Student: The target is a 2Fe-2S iron-sulfur cluster binding domain-containing protein from Chitinophagaceae.

Its sequence is: MYTIIVSFTDKKSPLQLKRIAAGQTLLEVLLNDDVNIRHDCGGVCHCTTCHIYIEKGGNFLEEPSKRETDFLKKVAQRKPESRLACQCLLLAGKGEITVRLPDGE

The starting minibinder is: HLKERIIRRLRRILRILERIMRRIFRPFARQFKRDFGREPPFSAEEFIFGEVENFPPWSKFSPRLKRIFKRFLKVARIHMIIERRIERLRQ

Folding the sequences together gives this model.
Amino acid sequence: MYTIIVSFTDKKSPLQLKRIAAGQTLLEVLLNDDVNIRHDCGGVCHCTTCHIYIEKGGNFLEEPSKRETDFLKKVAQRKPESRLACQCLLLAGKGEITVRLPDGE
Amino acid sequence: HLKERIIRRLRRILRILERIMRRIFRPFARQFKRDFGREPPFSAEEFIFGEVENFPPWSKFSPRLKRIFKRFLKVARIHMIIERRIERLRQ
């Protein structure tokens, strides 16, 4: 079971999502908790709008594929910790992951 | 040789998952029309393969539309896992 700490680039208080099962993506986790994250391609890695930053716990997530890496190159706000939430598969295990949703600009 | 047979089986599974996603699009489109008053501005193919423009924000989805879309996401996740398995076998 994972704990996902969700912080926001704007000044909103962080969310703590507890008892999150492995085997789902971070996009699914966020949408299940009604976090308003863009997903213009419907979560199939054909856009960049589900872009997030993995601030801690990236080792609990499946490594980026070449496709994800190529799409991330298109993100203007890209940082080394950038990922696409639809591709962030929670691996078997337990731990804490801290993610930050980028602001619009 | 053996990798090729495994890859063929995995590709057959991908086609099955794509058919399931097409079936999910039907109730999705009906509920979308109920909620937004118009047909989705995208086809089933565009929906399945992520070529959608003007996808509505999650906050505008009714609870029923959210449930249908969450079913799609679960199938799409399995499809991604299978695709990555094929990619690893080809390396």

Where does the binder sit?

Tutor: A loop and its third helix cover a site that includes the target's loop from Asp34 to His46, the helix around Glu28 and the stretch around Glu62. All structures and binding outcomes here come from computation, not experiment.

Student: The first design changes binder glutamate 51 to asparagine and glutamate 53 to lysine. Neither loop residue has a steady target contact. What happens?

Tutor: The pair is predicted to improve binding and is kept. Asn51 grazes target His46, while Lys53 finds no partner. Shedding negative charge may suit this rather acidic site.

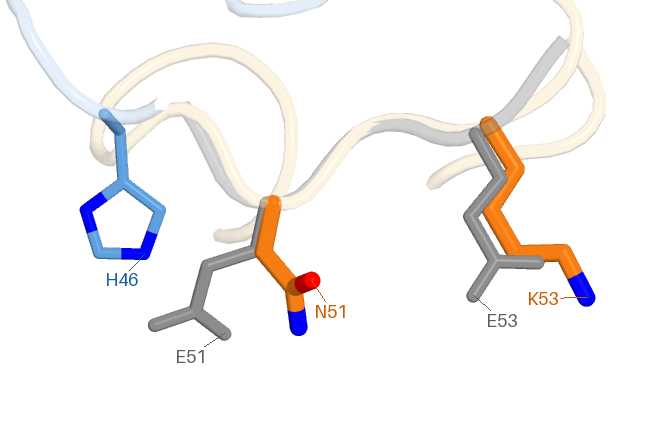
Glutamate 51 to asparagine and glutamate 53 to lysine with target His46, showing old side chains in gray, new ones in orange and target residues in blue. Only one of the repeated predictions is pictured each time, with dashes for its possible hydrogen bonds; the discussion ignores those that don't recur across predictions.

Student: Building on that, what about phenylalanine 55 to proline and lysine 74 to arginine? The loop's Phe55 rests against target His39 and Asp40, and Lys74, in the third helix, brushes Glu28.

Tutor: Computed binding goes down, so both are dropped. Pro55 keeps target Asp40 but loses His39, while Arg74 behaves much like lysine. The missing aromatic ring is the likelier cause.

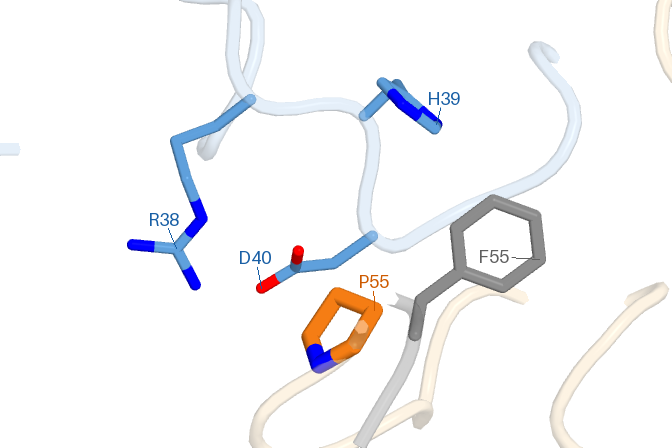
Phenylalanine 55 to proline, with target Arg38, His39 and Asp40.

Student: And lysine 70 to arginine with arginine 84 to serine, both in the third helix? Lys70 hydrogen-bonds to target Asn32. Arg84 forms salt bridges with target Glu62 and Glu68 and contacts Glu63, Ser65 and Gln87.

Tutor: The calculation strongly disfavors this design. Arg70 adds bonds to target Leu31 and Asp34, but Ser84 hardly reaches Glu62. Losing Arg84's polar network probably hurts, though Arg70 may contribute.

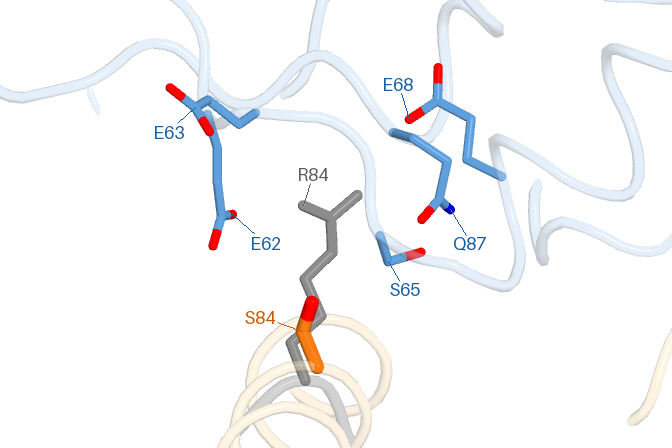
Arginine 84 to serine, with target Glu62, Glu63, Ser65, Glu68 and Gln87.

Student: In the same helix, Phe72 lies against target Val44, and Met80 against Gln87. What comes of phenylalanine 72 to isoleucine and methionine 80 to asparagine?

Tutor: They are predicted to be harmless but no better, and are not kept. Ile72 loses target Val44, while Asn80 hydrogen-bonds to Gln87 and the Gly43 backbone. New contacts elsewhere, including binder Met21 on target Val44, may compensate.

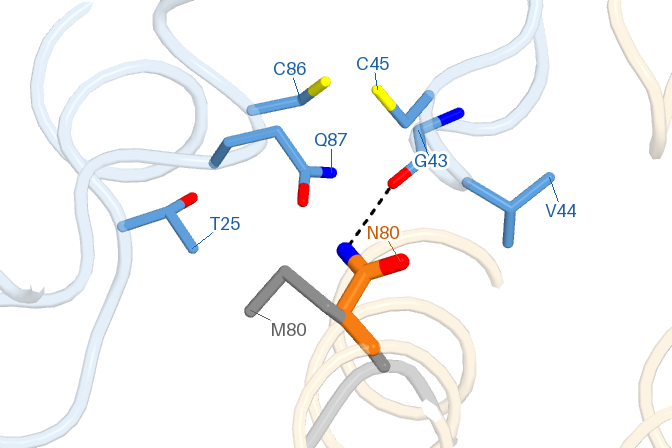
Methionine 80 to asparagine, with target Gly43, Val44 and Gln87.

Student: How about valine 52 to methionine and arginine 90 to glutamine? The loop's Val52 skims target Asp40, and Arg90, at the helix end, has no lasting contact.

Tutor: Computed binding goes up, and both join the best design so far. Met52 settles against target Cys41, and binder Asn51 now hydrogen-bonds to target His46. Gln90 stays free, so methionine's longer reach seems the better explanation.

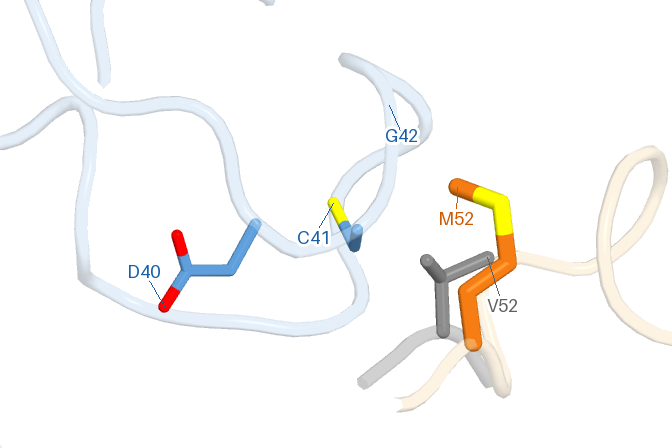
Valine 52 to methionine, with target Asp40, Cys41 and Gly42.

Student: Next come arginine 77 to lysine and methionine 80 to glutamate. Arg77 pairs with target Glu28, hydrogen-bonds to the Gly23 backbone and touches Gln24, Thr25 and Leu89. Met80 meets target Gln87.

Tutor: These are expected to hurt badly. The binder cannot be placed reliably, so its new contacts are unknown. Lysine may fail to replace arginine's broad guanidinium group, and glutamate adds negative charge near an acidic surface.

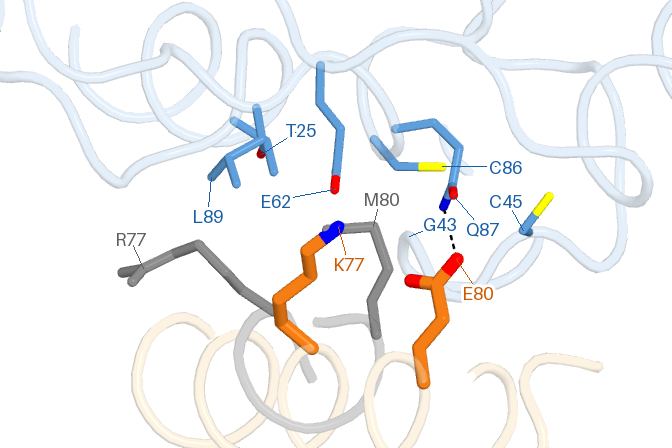
Arginine 77 to lysine and methionine 80 to glutamate, with target Thr25, Glu62, Gln87 and Leu89.

Student: What of alanine 76 to glutamate and arginine 84 to proline? Ala76, also in the third helix, grazes target Val44, while Arg84 engages Glu62, Glu63 and Ser65.

Tutor: They are predicted to impair binding severely, and no dependable arrangement emerges. Proline removes arginine's charge and probably distorts the helix, while Glu76 may sit poorly beside the target's nonpolar Val44.

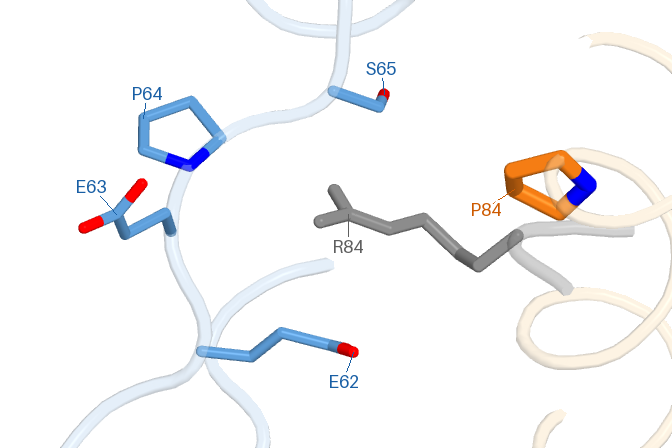
Arginine 84 to proline, with target Glu62, Glu63, Pro64 and Ser65.

Student: And arginine 84 to leucine with arginine 88 to alanine? Both arginines form salt bridges with target Glu62.

Tutor: Computed binding falls sharply. Leu84 only brushes target Arg67, and Ala88 has no steady partner. Both new residues suit helices, which points to lost charge pairing rather than a damaged fold.

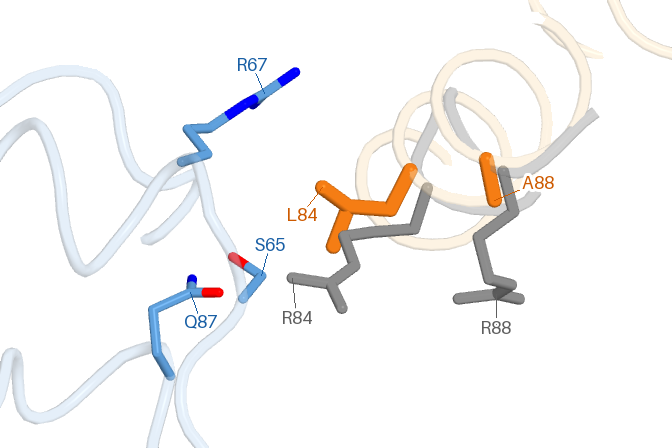
Arginine 84 to leucine and arginine 88 to alanine, with target Ser65, Arg67 and Gln87 and the old binder overlaid on the new pose.

Student: Along that helix, Leu73 leans on target Glu28, and Glu87 lightly touches Ser65 and Lys66. How do leucine 73 to glutamate and glutamate 87 to aspartate fare?

Tutor: They are predicted to be very harmful, leaving the binder's position uncertain. Repulsion between Glu73 and target Glu28 is plausible, but no contacts are available to confirm it.

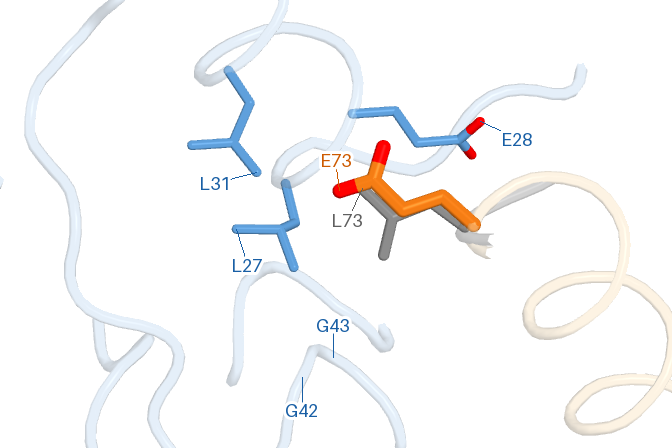
Leucine 73 to glutamate, overlaid on the earlier design's pose, with target Leu27, Glu28 and Leu31.

Student: Suppose glutamate 87 to aspartate comes instead with phenylalanine 69 to isoleucine, whose original ring extends from the helix onto target His39 and Gly42?

Tutor: That design is disfavored by the calculation. Ile69 scarcely reaches target His39, Asp87 has no stable contact, and binder Leu73 loses target Glu28. A branched side chain probably covers this loop less well than a flat ring.

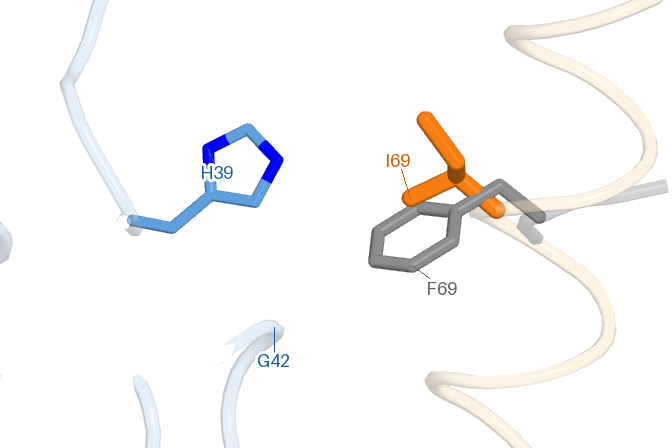
Phenylalanine 69 to isoleucine, with target His39 and Gly42.

Student: In the binder's loop, what about methionine 52 to valine and tryptophan 58 to tyrosine? Met52 touches target Cys41. Trp58 lies against target Leu31 and His39, hydrogen-bonding to Asp34 and the Leu31 backbone.

Tutor: These substitutions are expected to hurt greatly. Tyr58 keeps the packing but loses both hydrogen bonds, and Val52 only skims target Asp40 and Cys41. Both losses may matter.

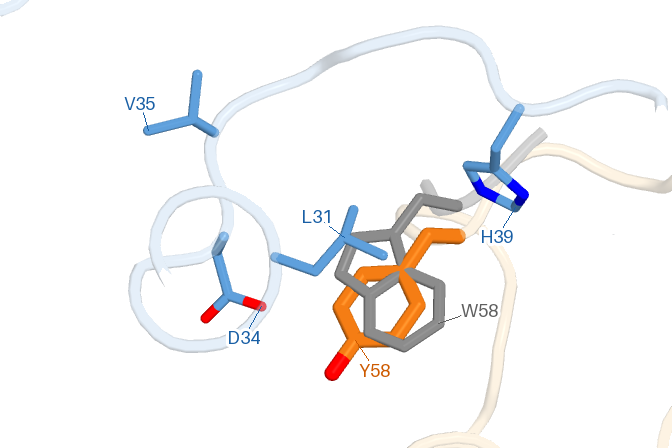
Tryptophan 58 to tyrosine, with target Leu31, Asp34, Val35 and His39.

Student: And asparagine 51 to arginine with phenylalanine 55 to leucine? Asn51 hydrogen-bonds to target His46, and Phe55 covers His39 and Asp40.

Tutor: They are predicted to impair binding. Arg51 loses the hydrogen bond, Leu55 retains only target His39, and binder Met52 shifts from target Cys41 to Asp40. The loop seems to fit less closely.

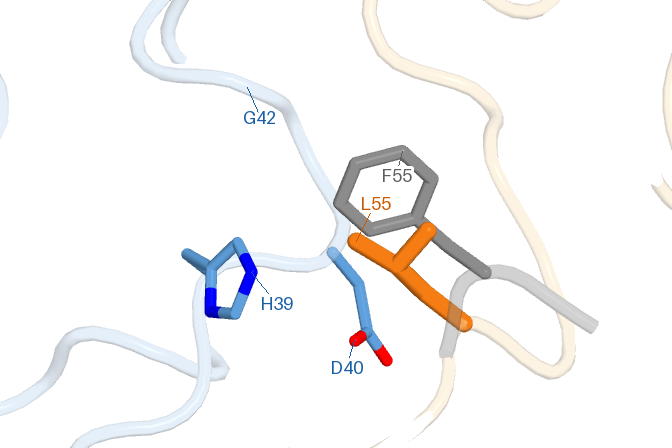
Phenylalanine 55 to leucine, with target His39, Asp40 and Gly42.

Student: What about methionine 52 to proline and phenylalanine 72 to aspartate, where the old residues contact target Cys41 and Val44, respectively?

Tutor: Computed binding goes down steeply. Pro52 just grazes target Asp40, Asp72 has no steady contact, and binder Asn51 loses its hydrogen bond. Giving up two nonpolar contacts is a likely cause.

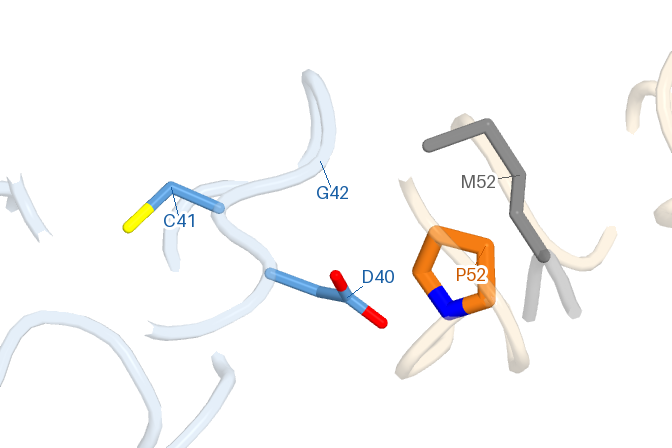
Methionine 52 to proline, with target Asp40, Cys41 and Gly42.

Student: How do leucine 2 to arginine and serine 59 to asparagine fare? Leu2, in the first helix, has no regular target partner, and the loop's Ser59 brushes target Asn36.

Tutor: They are predicted to be helpful and enter the best design so far. Asn59 nestles against target Asn36, and both it and binder Trp58 gain backbone hydrogen bonds to that residue. Binder Glu87 also bonds to the target's Lys66 backbone. The anchoring at Asn36 may explain the gain, though Arg2, still out of contact, could contribute through charge.

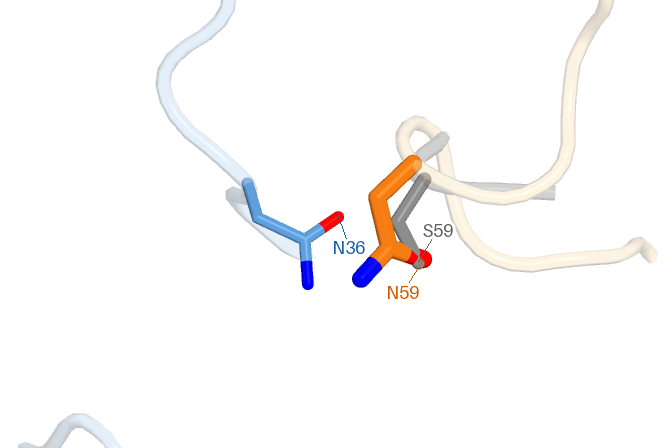
Serine 59 to asparagine, with target Asn36.

Student: From there, what about methionine 52 to proline with phenylalanine 72 to histidine? The old residues still rest on target Cys41 and Val44.

Tutor: This pair is expected to hurt. Pro52 contacts target Asp40 and Cys41, and His72 trades target Val44 for a hydrogen bond to the Gly42 backbone. Binder Asn51 again loses its bond to target His46, suggesting that proline reshapes the loop.

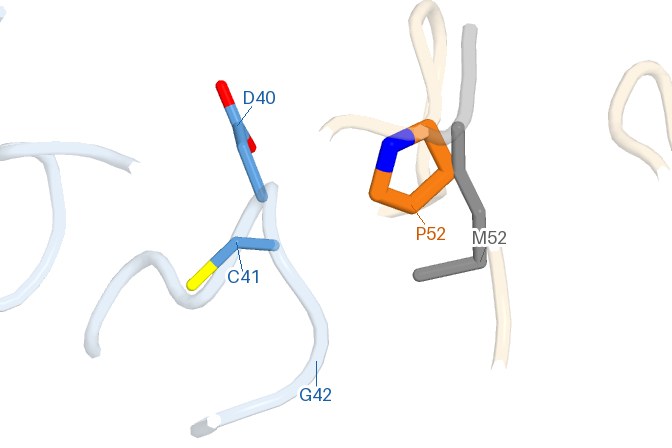
Methionine 52 to proline, beside target Asp40, Cys41 and Gly42.

Student: And methionine 52 to valine with lysine 70 to arginine? Met52 meets target Cys41, and Lys70 bonds to Asn32.

Tutor: The calculation strongly disfavors them. Arg70 keeps target Asn32 and adds a salt bridge to Asp34, but Val52 loses target Cys41, and binder Asn51 and Glu87 lose hydrogen bonds. Those losses apparently outweigh the extra bridge, though neither substitution is tested alone.

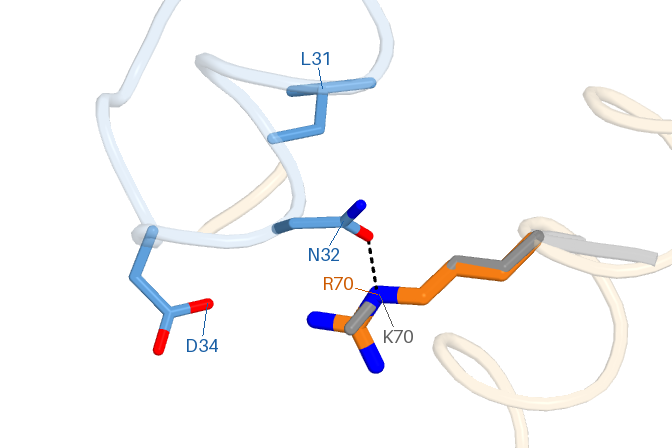
Lysine 70 to arginine, with target Leu31, Asn32 and Asp34.

Student: Which design is best overall?

Tutor: The one carrying Arg2, Asn51, Met52, Lys53, Asn59 and Gln90. It is predicted to bind far better than the start, with a confidently modelled interface.

Its sequence is: HRKERIIRRLRRILRILERIMRRIFRPFARQFKRDFGREPPFSAEEFIFGNMKNFPPWNKFSPRLKRIFKRFLKVARIHMIIERRIERLQQ

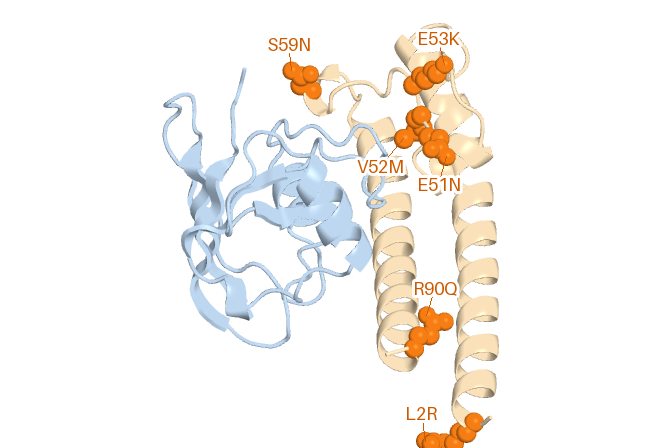
The whole final complex, with the target pale blue, the binder pale orange and side chains that differ from the start as orange spheres.

Student: So what does this target want from a binder?

Tutor: Substitutions come in pairs here, so individual roles are inferred. In the binder's loop, the predictions favor asparagines at 51 and 59 to hydrogen-bond with target His46 and Asn36, and a long, flexible Met52 against target Cys41. They favor aromatic rings at 55, 58 and 69 around target His39, with Trp58 also supplying hydrogen bonds.

Along the third helix, they favor Lys70 at target Asn32, nonpolar Leu73 and positive Arg77 at target Glu28, and arginines 84 and 88 at target Glu62. Binder positions 72 and 80 tolerate isoleucine and asparagine together. The predictions argue against prolines at 52, 55 or 84, acidic residues at 72, 73, 76 or 80, and shorter side chains that give up the loop's packing or the arginines' salt bridges.